Mutating a minibinder against phosphoenolpyruvate--glycerone phosphotransferase

Target, from Thermoprotei: MVGIVIISHSKKLAEGVKELVEQMVKGDVKIEAVGGVAVDPNALGTDPIRVKEAIMKVMDEQGVLILGDFGSAILSARVALNMIPPEIRSKIAIANAPLVEGAFVAAVEASTGENLETVKKAAEEARNLRKL

Starting minibinder, 69 residues: SKDRIFSSKEIKRLTDLMEQESKKNEDVRKLYFQVDYLAQRYKGKGLDSEEYRRKASKLLNRFIKEINQ

Folding the sequences together gives this model.
Amino acid sequence: MVGIVIISHSKKLAEGVKELVEQMVKGDVKIEAVGGVAVDPNALGTDPIRVKEAIMKVMDEQGVLILGDFGSAILSARVALNMIPPEIRSKIAIANAPLVEGAFVAAVEASTGENLETVKKAAEEARNLRKL
Amino acid sequence: SKDRIFSSKEIKRLTDLMEQESKKNEDVRKLYFQVDYLAQRYKGKGLDSEEYRRKASKLLNRFIKEINQ
């Protein structure tokens, strides 16, 4: 199954997205939320060490998909990837997707046993989901 | 038993049952959200496609297990 890491500058936002998705998706999908800085978890920021820890915590047979709110949150994910051995790093992908809709779509696709490439593509296509 | 792959007709019937059960069972309600998403995603490809039926059937097999407990 694909594991999911949700990164936001705001810990509360990342945790809120995780909780929303967990209320809408039945399954054993591993989801971790990462946000804030180590010295003040309520302050805005990201921490590559916490991102690496989250990646390893949700790592499963099909790898890990990472979603973030801003490009600077994704920068922390790239730094975290440099701390991970290359053979494991190849099982990790970063989605260019809207955070909330992408996380929900990723969780649904992961819950049906899809591989990392399929889950990533589906999450990225969430930008096309209509609200009206 | 082994998980089944349902026909489009069976998926529609089971989804209607799932909707009714979702009113009183939180785990079934979550499965219903997932099936509803799949129906929206695959609306343009047709709800009889092999890809849709395979994914929807995994969720419906979990539904059947949930209500048999």

The site on this phosphotransferase had two parts. One ran from target Glu22 to Lys26, where a helix gave way to a loop. The other offered hydrophobic target residues Phe104, Val105 and Val108, followed by polar Glu109, Ser111, Thr112 and Glu114. The binder's helix 2 spanned both parts, while its helix 3 met the polar stretch.

All structures and binding outcomes here were computed predictions, not measurements. Each trial mutated the best design so far, called the incumbent. Residues below belong to the binder unless assigned to the target.

1. The L31H+Y37F variant, modelled with the target, was seemingly a weaker binder than the start, which remained the incumbent. On helix 2, Leu31 had rested against target Lys26, and Tyr37 against target Phe104, Val105 and Val108. The variant could not be placed reliably, so either the more polar histidine or the missing tyrosine hydroxyl might have been responsible.

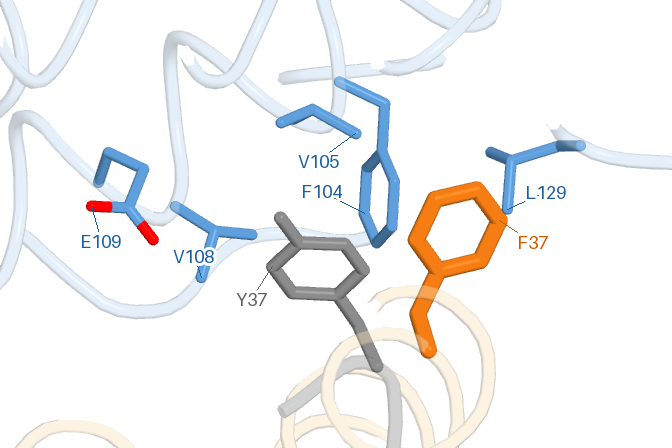
Y37F near target Phe104, Val105 and Val108, with the old side chain gray, the new one orange and target residues blue. Dashes in these pictures mark polar contacts in a single prediction; the text goes by what most predictions agree on, which may be fewer bonds.

2. With F33K+R41E+R54H, the binder was predicted to bind worse. Phe33 had covered target Met24, Arg41 had formed salt bridges with target Glu109 and Glu125, and Arg54 on helix 3 had paired with target Glu114. No dependable pose emerged. Losing an aromatic contact and putting an acid among acids were both plausible costs.

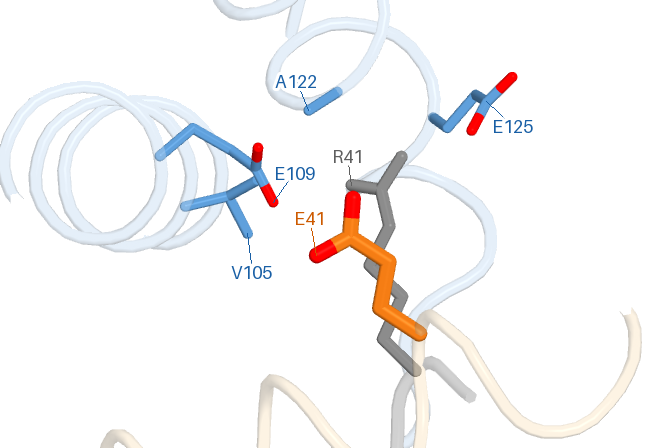
R41E near target Glu109, Ala122 and Glu125.

3. Following K55P+L59G+R62P, predicted binding was reduced. Lys55 had paired with target Glu109, Leu59 had touched target Thr112, and Arg62 had hydrogen-bonded to the backbone of target Ser111. Proline and glycine both tend to destabilize a helix from within, so helix 3 may have suffered, although the variant's placement was too uncertain to tell.

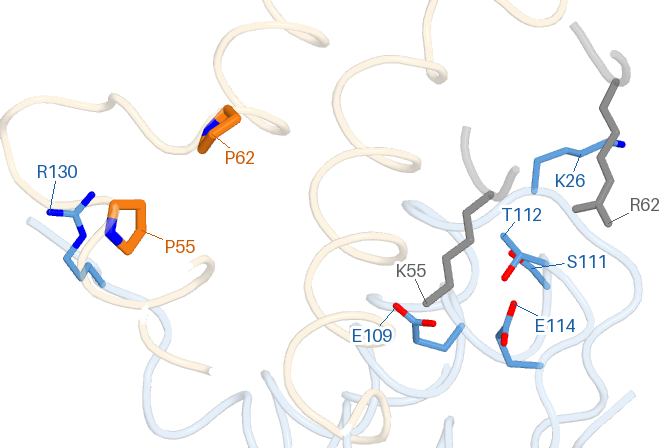
K55P+R62P, laid onto the incumbent's pose, near target Glu109, Ser111 and Thr112.

4. Taken as a pair, D27F+K30R appeared to disfavor binding in the prediction. Asp27 had formed a salt bridge with target Lys26, which phenylalanine cannot do. Lys30, also on helix 2, had lain along target residues 23 to 26 and hydrogen-bonded to the backbone of target Glu22. The new contacts were unresolved, and either mutation could have mattered.

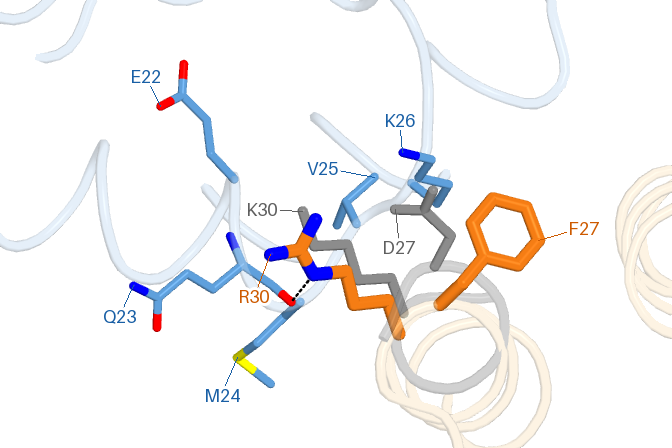
D27F+K30R beside target Glu22 through Lys26.

5. K30R+Y37L+K43S, compared with the incumbent, produced looser predicted binding and no trustworthy pose. Lys43 had lacked a steady target contact, so suspicion fell on the other two helix 2 positions. Arginine put a broader head group where Lys30 had fitted the target loop, and leucine removed the ring that had covered target Phe104, Val105 and Val108.

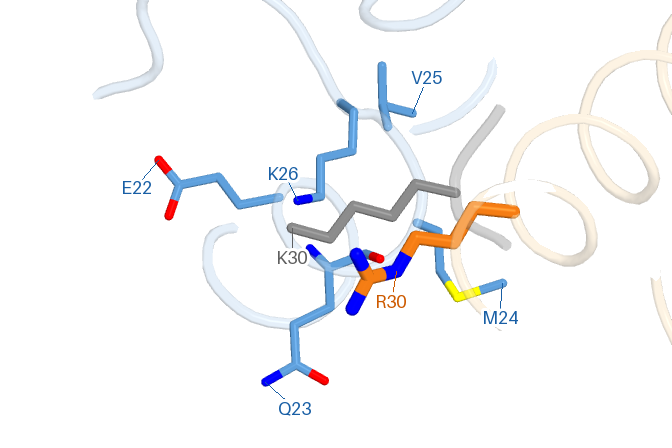
K30R beside target Glu22, Gln23, Met24, Val25 and Lys26.

6. The Y32K+R41K+R62L variant was modelled as a stronger binder and became the incumbent. Lys41 kept the salt bridge to target Glu109 but gave up arginine's contacts with target Ala122 and Glu125. Leu62 lost the hydrogen bond to target Ser111, and position 32 made no lasting contact before or after. The contacts did not explain the gain, though they suggested that those lost interactions were dispensable.

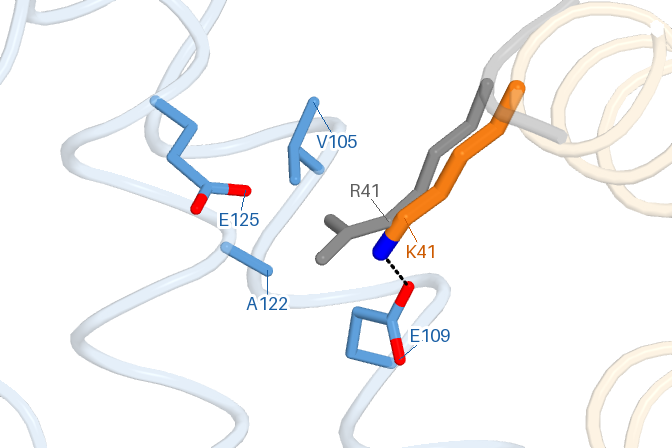
R41K near target Glu109, Ala122 and Glu125.

7. With L31E+Q34Y+L38V, the binder was expected to bind far worse, and its position became uncertain. Gln34 in mid-helix 2 had linked both parts of the site, hydrogen-bonding to the target's Lys26 backbone and Ser111. A bulky tyrosine probably could not reproduce that arrangement. The leucines that had touched target Lys26 and Val108 were replaced too, so the blame could not be assigned.

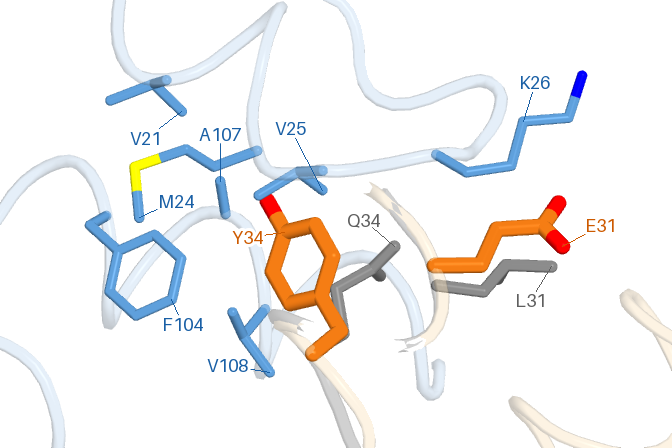
L31E+Q34Y, laid onto the incumbent's pose, near target Val25, Lys26 and Val108.

8. Following K12E+T15I+D27E, predicted binding was enhanced, and all three mutations were carried forward. Positions 12 and 15 on helix 1 had no steady target contact in either form. Glu27 kept aspartate's packing and salt bridge with target Lys26, while unchanged Glu66 on helix 3 gained a salt bridge to the same lysine. That second acidic partner may have helped, but no single mutation could be credited.

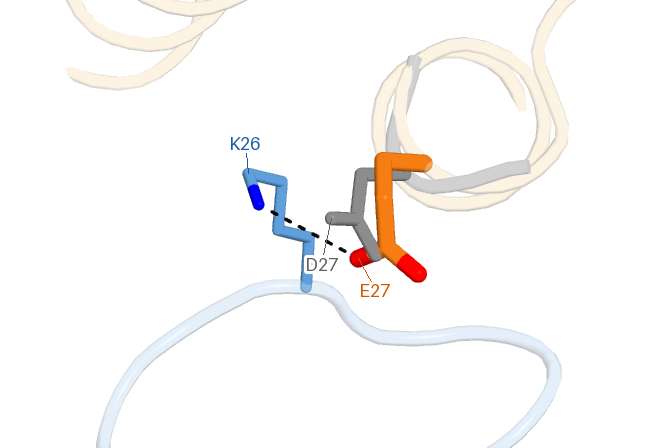
D27E beside target Lys26.

9. Taken together, E26P+L31V appeared to favor predicted binding strongly, giving a new incumbent. Val31 touched target Lys26 as leucine had, and position 26 still made no steady contact. Leu62 now leaned on target Lys26, while Glu27 stopped packing against that residue and Leu38 left target Val108. Proline often suits the first turn of a helix and may have steadied helix 2, or the smaller valine may have let the binder settle differently.

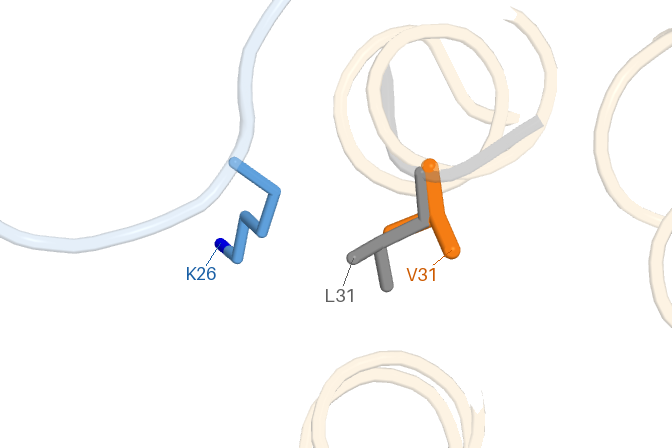
L31V beside target Lys26.

10. Y37S+Q40F+K58Q, set against the incumbent, produced much looser computed binding, with no reliable placement. Tyr37 had covered the target's hydrophobic patch and by now also hydrogen-bonded to target Glu109. Serine is too small to offer that coverage, making it a likely cause. However, Lys58 had touched target Thr112, and its replacement or that of noncontacting Gln40 could have contributed.

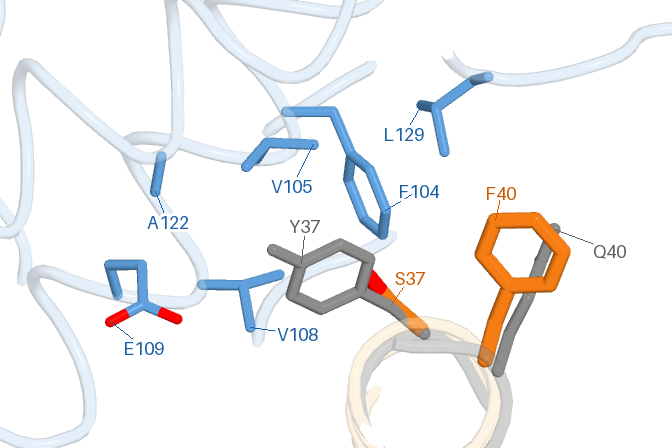
Y37S+Q40F near target Phe104, Val105, Val108 and Glu109.

11. The K30R+V31A+K41R variant, modelled in complex, seemed a far weaker binder and found no convincing pose. Lys30 and Val31 had both touched target Lys26, and Lys41 had paired with target Glu109. Arginine at 41 had made that salt bridge in the starting design, so disturbed packing at the loop was a reasonable, unproven explanation.

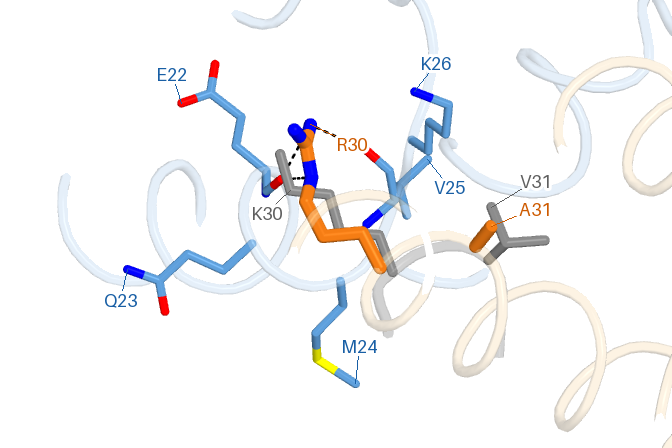
K30R+V31A beside target Glu22 through Lys26.

12. Once K30Y+F33L+K41E was made, the binder was predicted to bind far worse. Its contacts could not be read with confidence, but each mutation removed something: the amine that had reached the target's Glu22 backbone, the ring that had met target Met24 and Phe104, and the positive charge facing target Glu109. As in trial 2, glutamate at 41 risked repulsion.

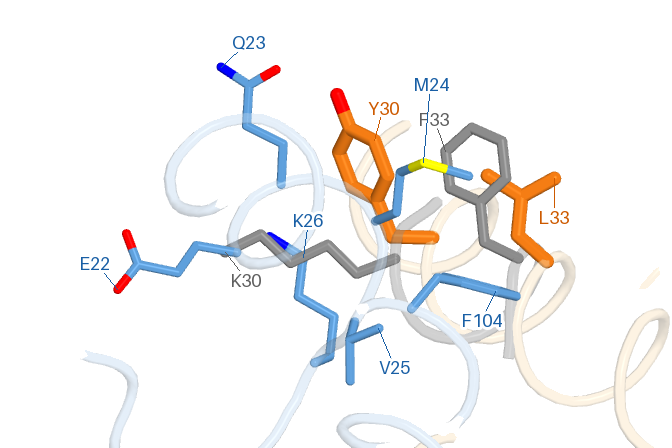
K30Y+F33L near target Glu22, Met24 and Phe104.

13. Following K30R+F33W+Y37F, computed binding was greatly reduced and the pose was uncertain. Each mutation looked conservative, yet arginine and tryptophan added bulk where Lys30 and Phe33 had met target Met24, and phenylalanine lacked the hydroxyl for bonding to target Glu109. Preserving chemical class was apparently not enough on this face of helix 2.

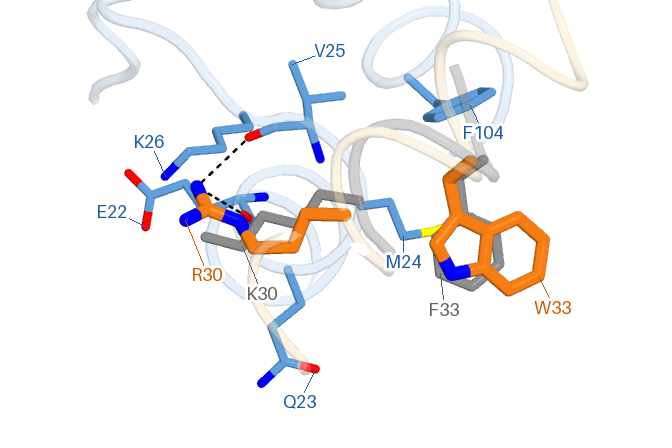
K30R+F33W near target Glu22, Met24 and Phe104.

14. As a pair, E27D+K30R appeared to disfavor modelled binding heavily. Asp27 retained the salt bridge with target Lys26. Arg30 kept lysine's contacts and added a hydrogen bond to the backbone of target Val25, but its positive charge sat close to target Lys26. Repulsion may have outweighed the extra bond, which would fit the earlier K30R variants, although shortening the acid at 27 could also have hurt.

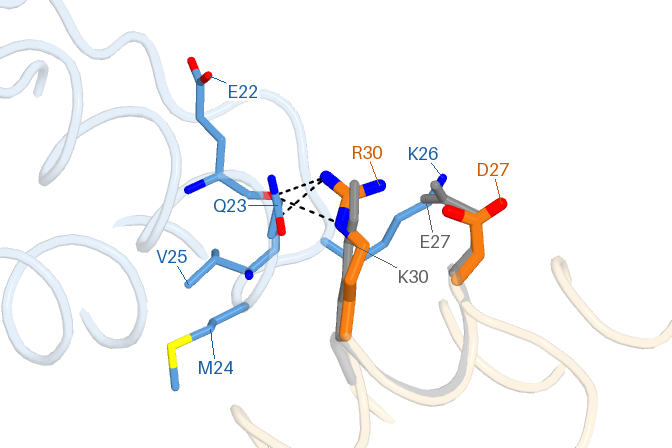
E27D+K30R beside target Glu22, Val25 and Lys26.

15. E27V+K58E, compared with the incumbent, produced far looser predicted binding. Valine could not continue Glu27's salt bridge to target Lys26. Lys58 had rested on target Thr112, and reversing its charge brought an acid toward a stretch already bearing target Glu109 and Glu114. Both explanations remained inferences, since the variant had no well-defined pose.

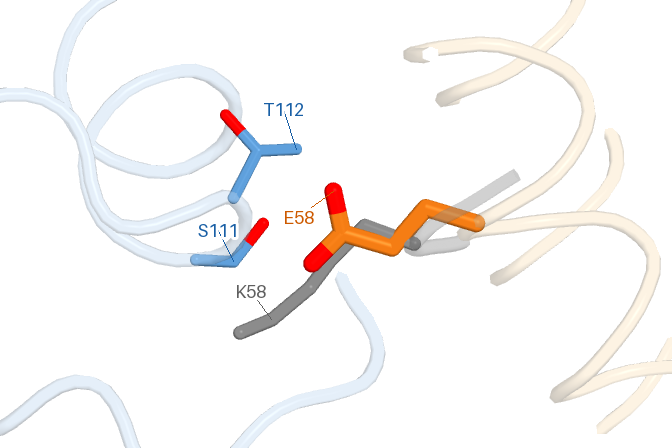
K58E near target Ser111 and Thr112.

16. The E27K+K55Y variant was modelled as a much weaker binder, without a credible placement. Glu27 had paired with target Lys26, while Lys55 had paired with target Glu109 and touched target Thr112 and Glu114. The mutations removed a complementary charge from each part of the site, and lysine at 27 may have added repulsion.

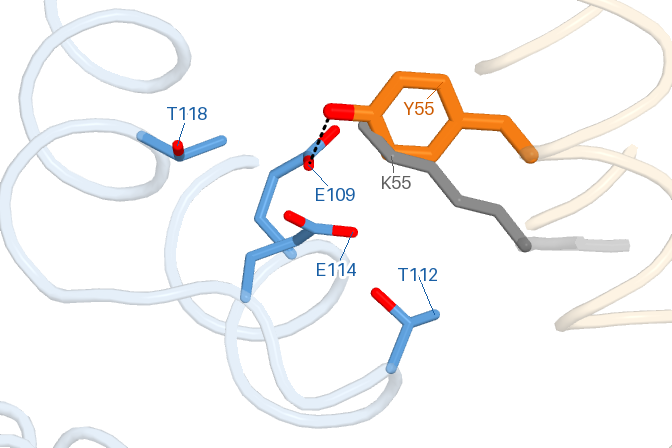
K55Y near target Glu109, Thr112 and Glu114.

17. With V31M+Q34W+K41Y, the binder was expected to bind far worse, and no firm pose was obtained. Larger side chains replaced Val31 and Gln34 beside target Lys26, and tyrosine could not supply Lys41's salt bridge to target Glu109. As in trial 7, an aromatic residue at 34 may have crowded the site while sacrificing glutamine's hydrogen bonds.

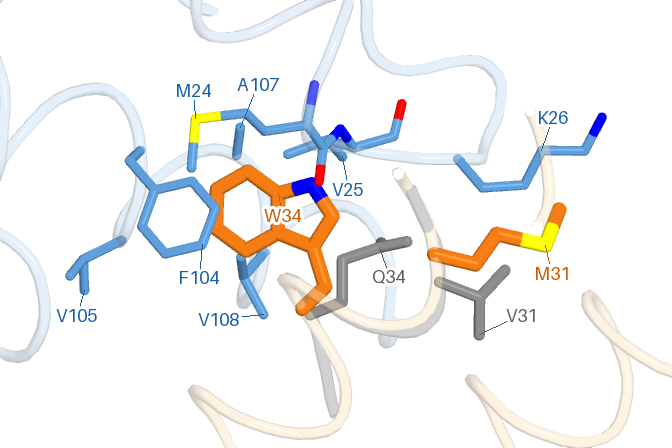
V31M+Q34W, laid onto the incumbent's pose, near target Val25, Lys26 and Val108.

18. Following M18V, predicted binding was enhanced, and the mutation was kept. Neither methionine nor valine at this helix 1 position made a persistent target contact. The gain belonged to this mutation alone, but the contacts did not account for it. A change in how the binder's own helices packed was one possibility.

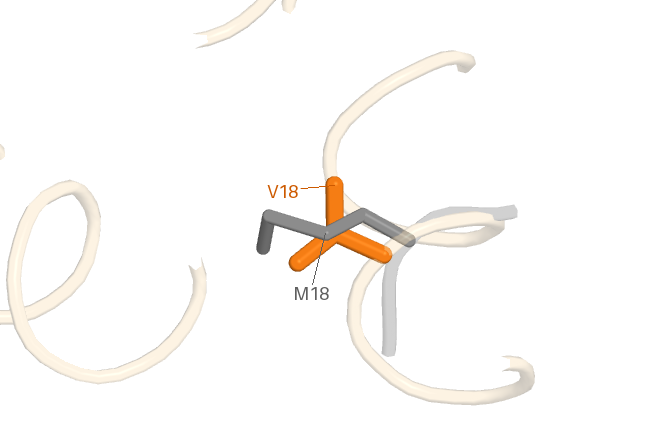
M18V, with no target residue close enough to be drawn.

The best design overall came from trial 18 and was predicted to bind far better than the start, with a confidently modelled interface. It carried K12E+T15I+M18V+E26P+D27E+L31V+Y32K+R41K+R62L.

Final sequence: SKDRIFSSKEIERLIDLVEQESKKNPEVRKVKFQVDYLAQKYKGKGLDSEEYRRKASKLLNLFIKEINQ

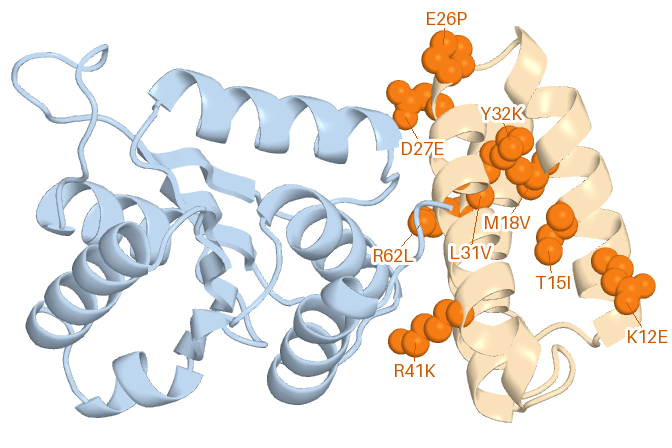
The whole final complex, with the target pale blue, the binder pale orange and side chains that differ from the start as orange spheres.

For this target, the predictions favored a helix 2 core of lysine at 30 reaching the target's Glu22 backbone, phenylalanine at 33 against target Met24 and Phe104, glutamine at 34 linking target Lys26 and Ser111, and tyrosine at 37 over the hydrophobic patch. Around target Lys26, they favored acids at 27 and 66, with aliphatic Val31 and Leu62. Across the site, they favored positive Lys41, Arg54 and Lys55 facing target Glu109 and Glu114, with Lys58 and Leu59 against target Thr112.

The predictions disfavored variants with arginine or tyrosine at 30, aromatics at 34, replacements of Phe33 or Tyr37, reversed interface charges, or proline and glycine within helix 3, though each of these was tested only alongside other mutations. The predicted gains came with the core left intact and the changes made at its edges or away from the target.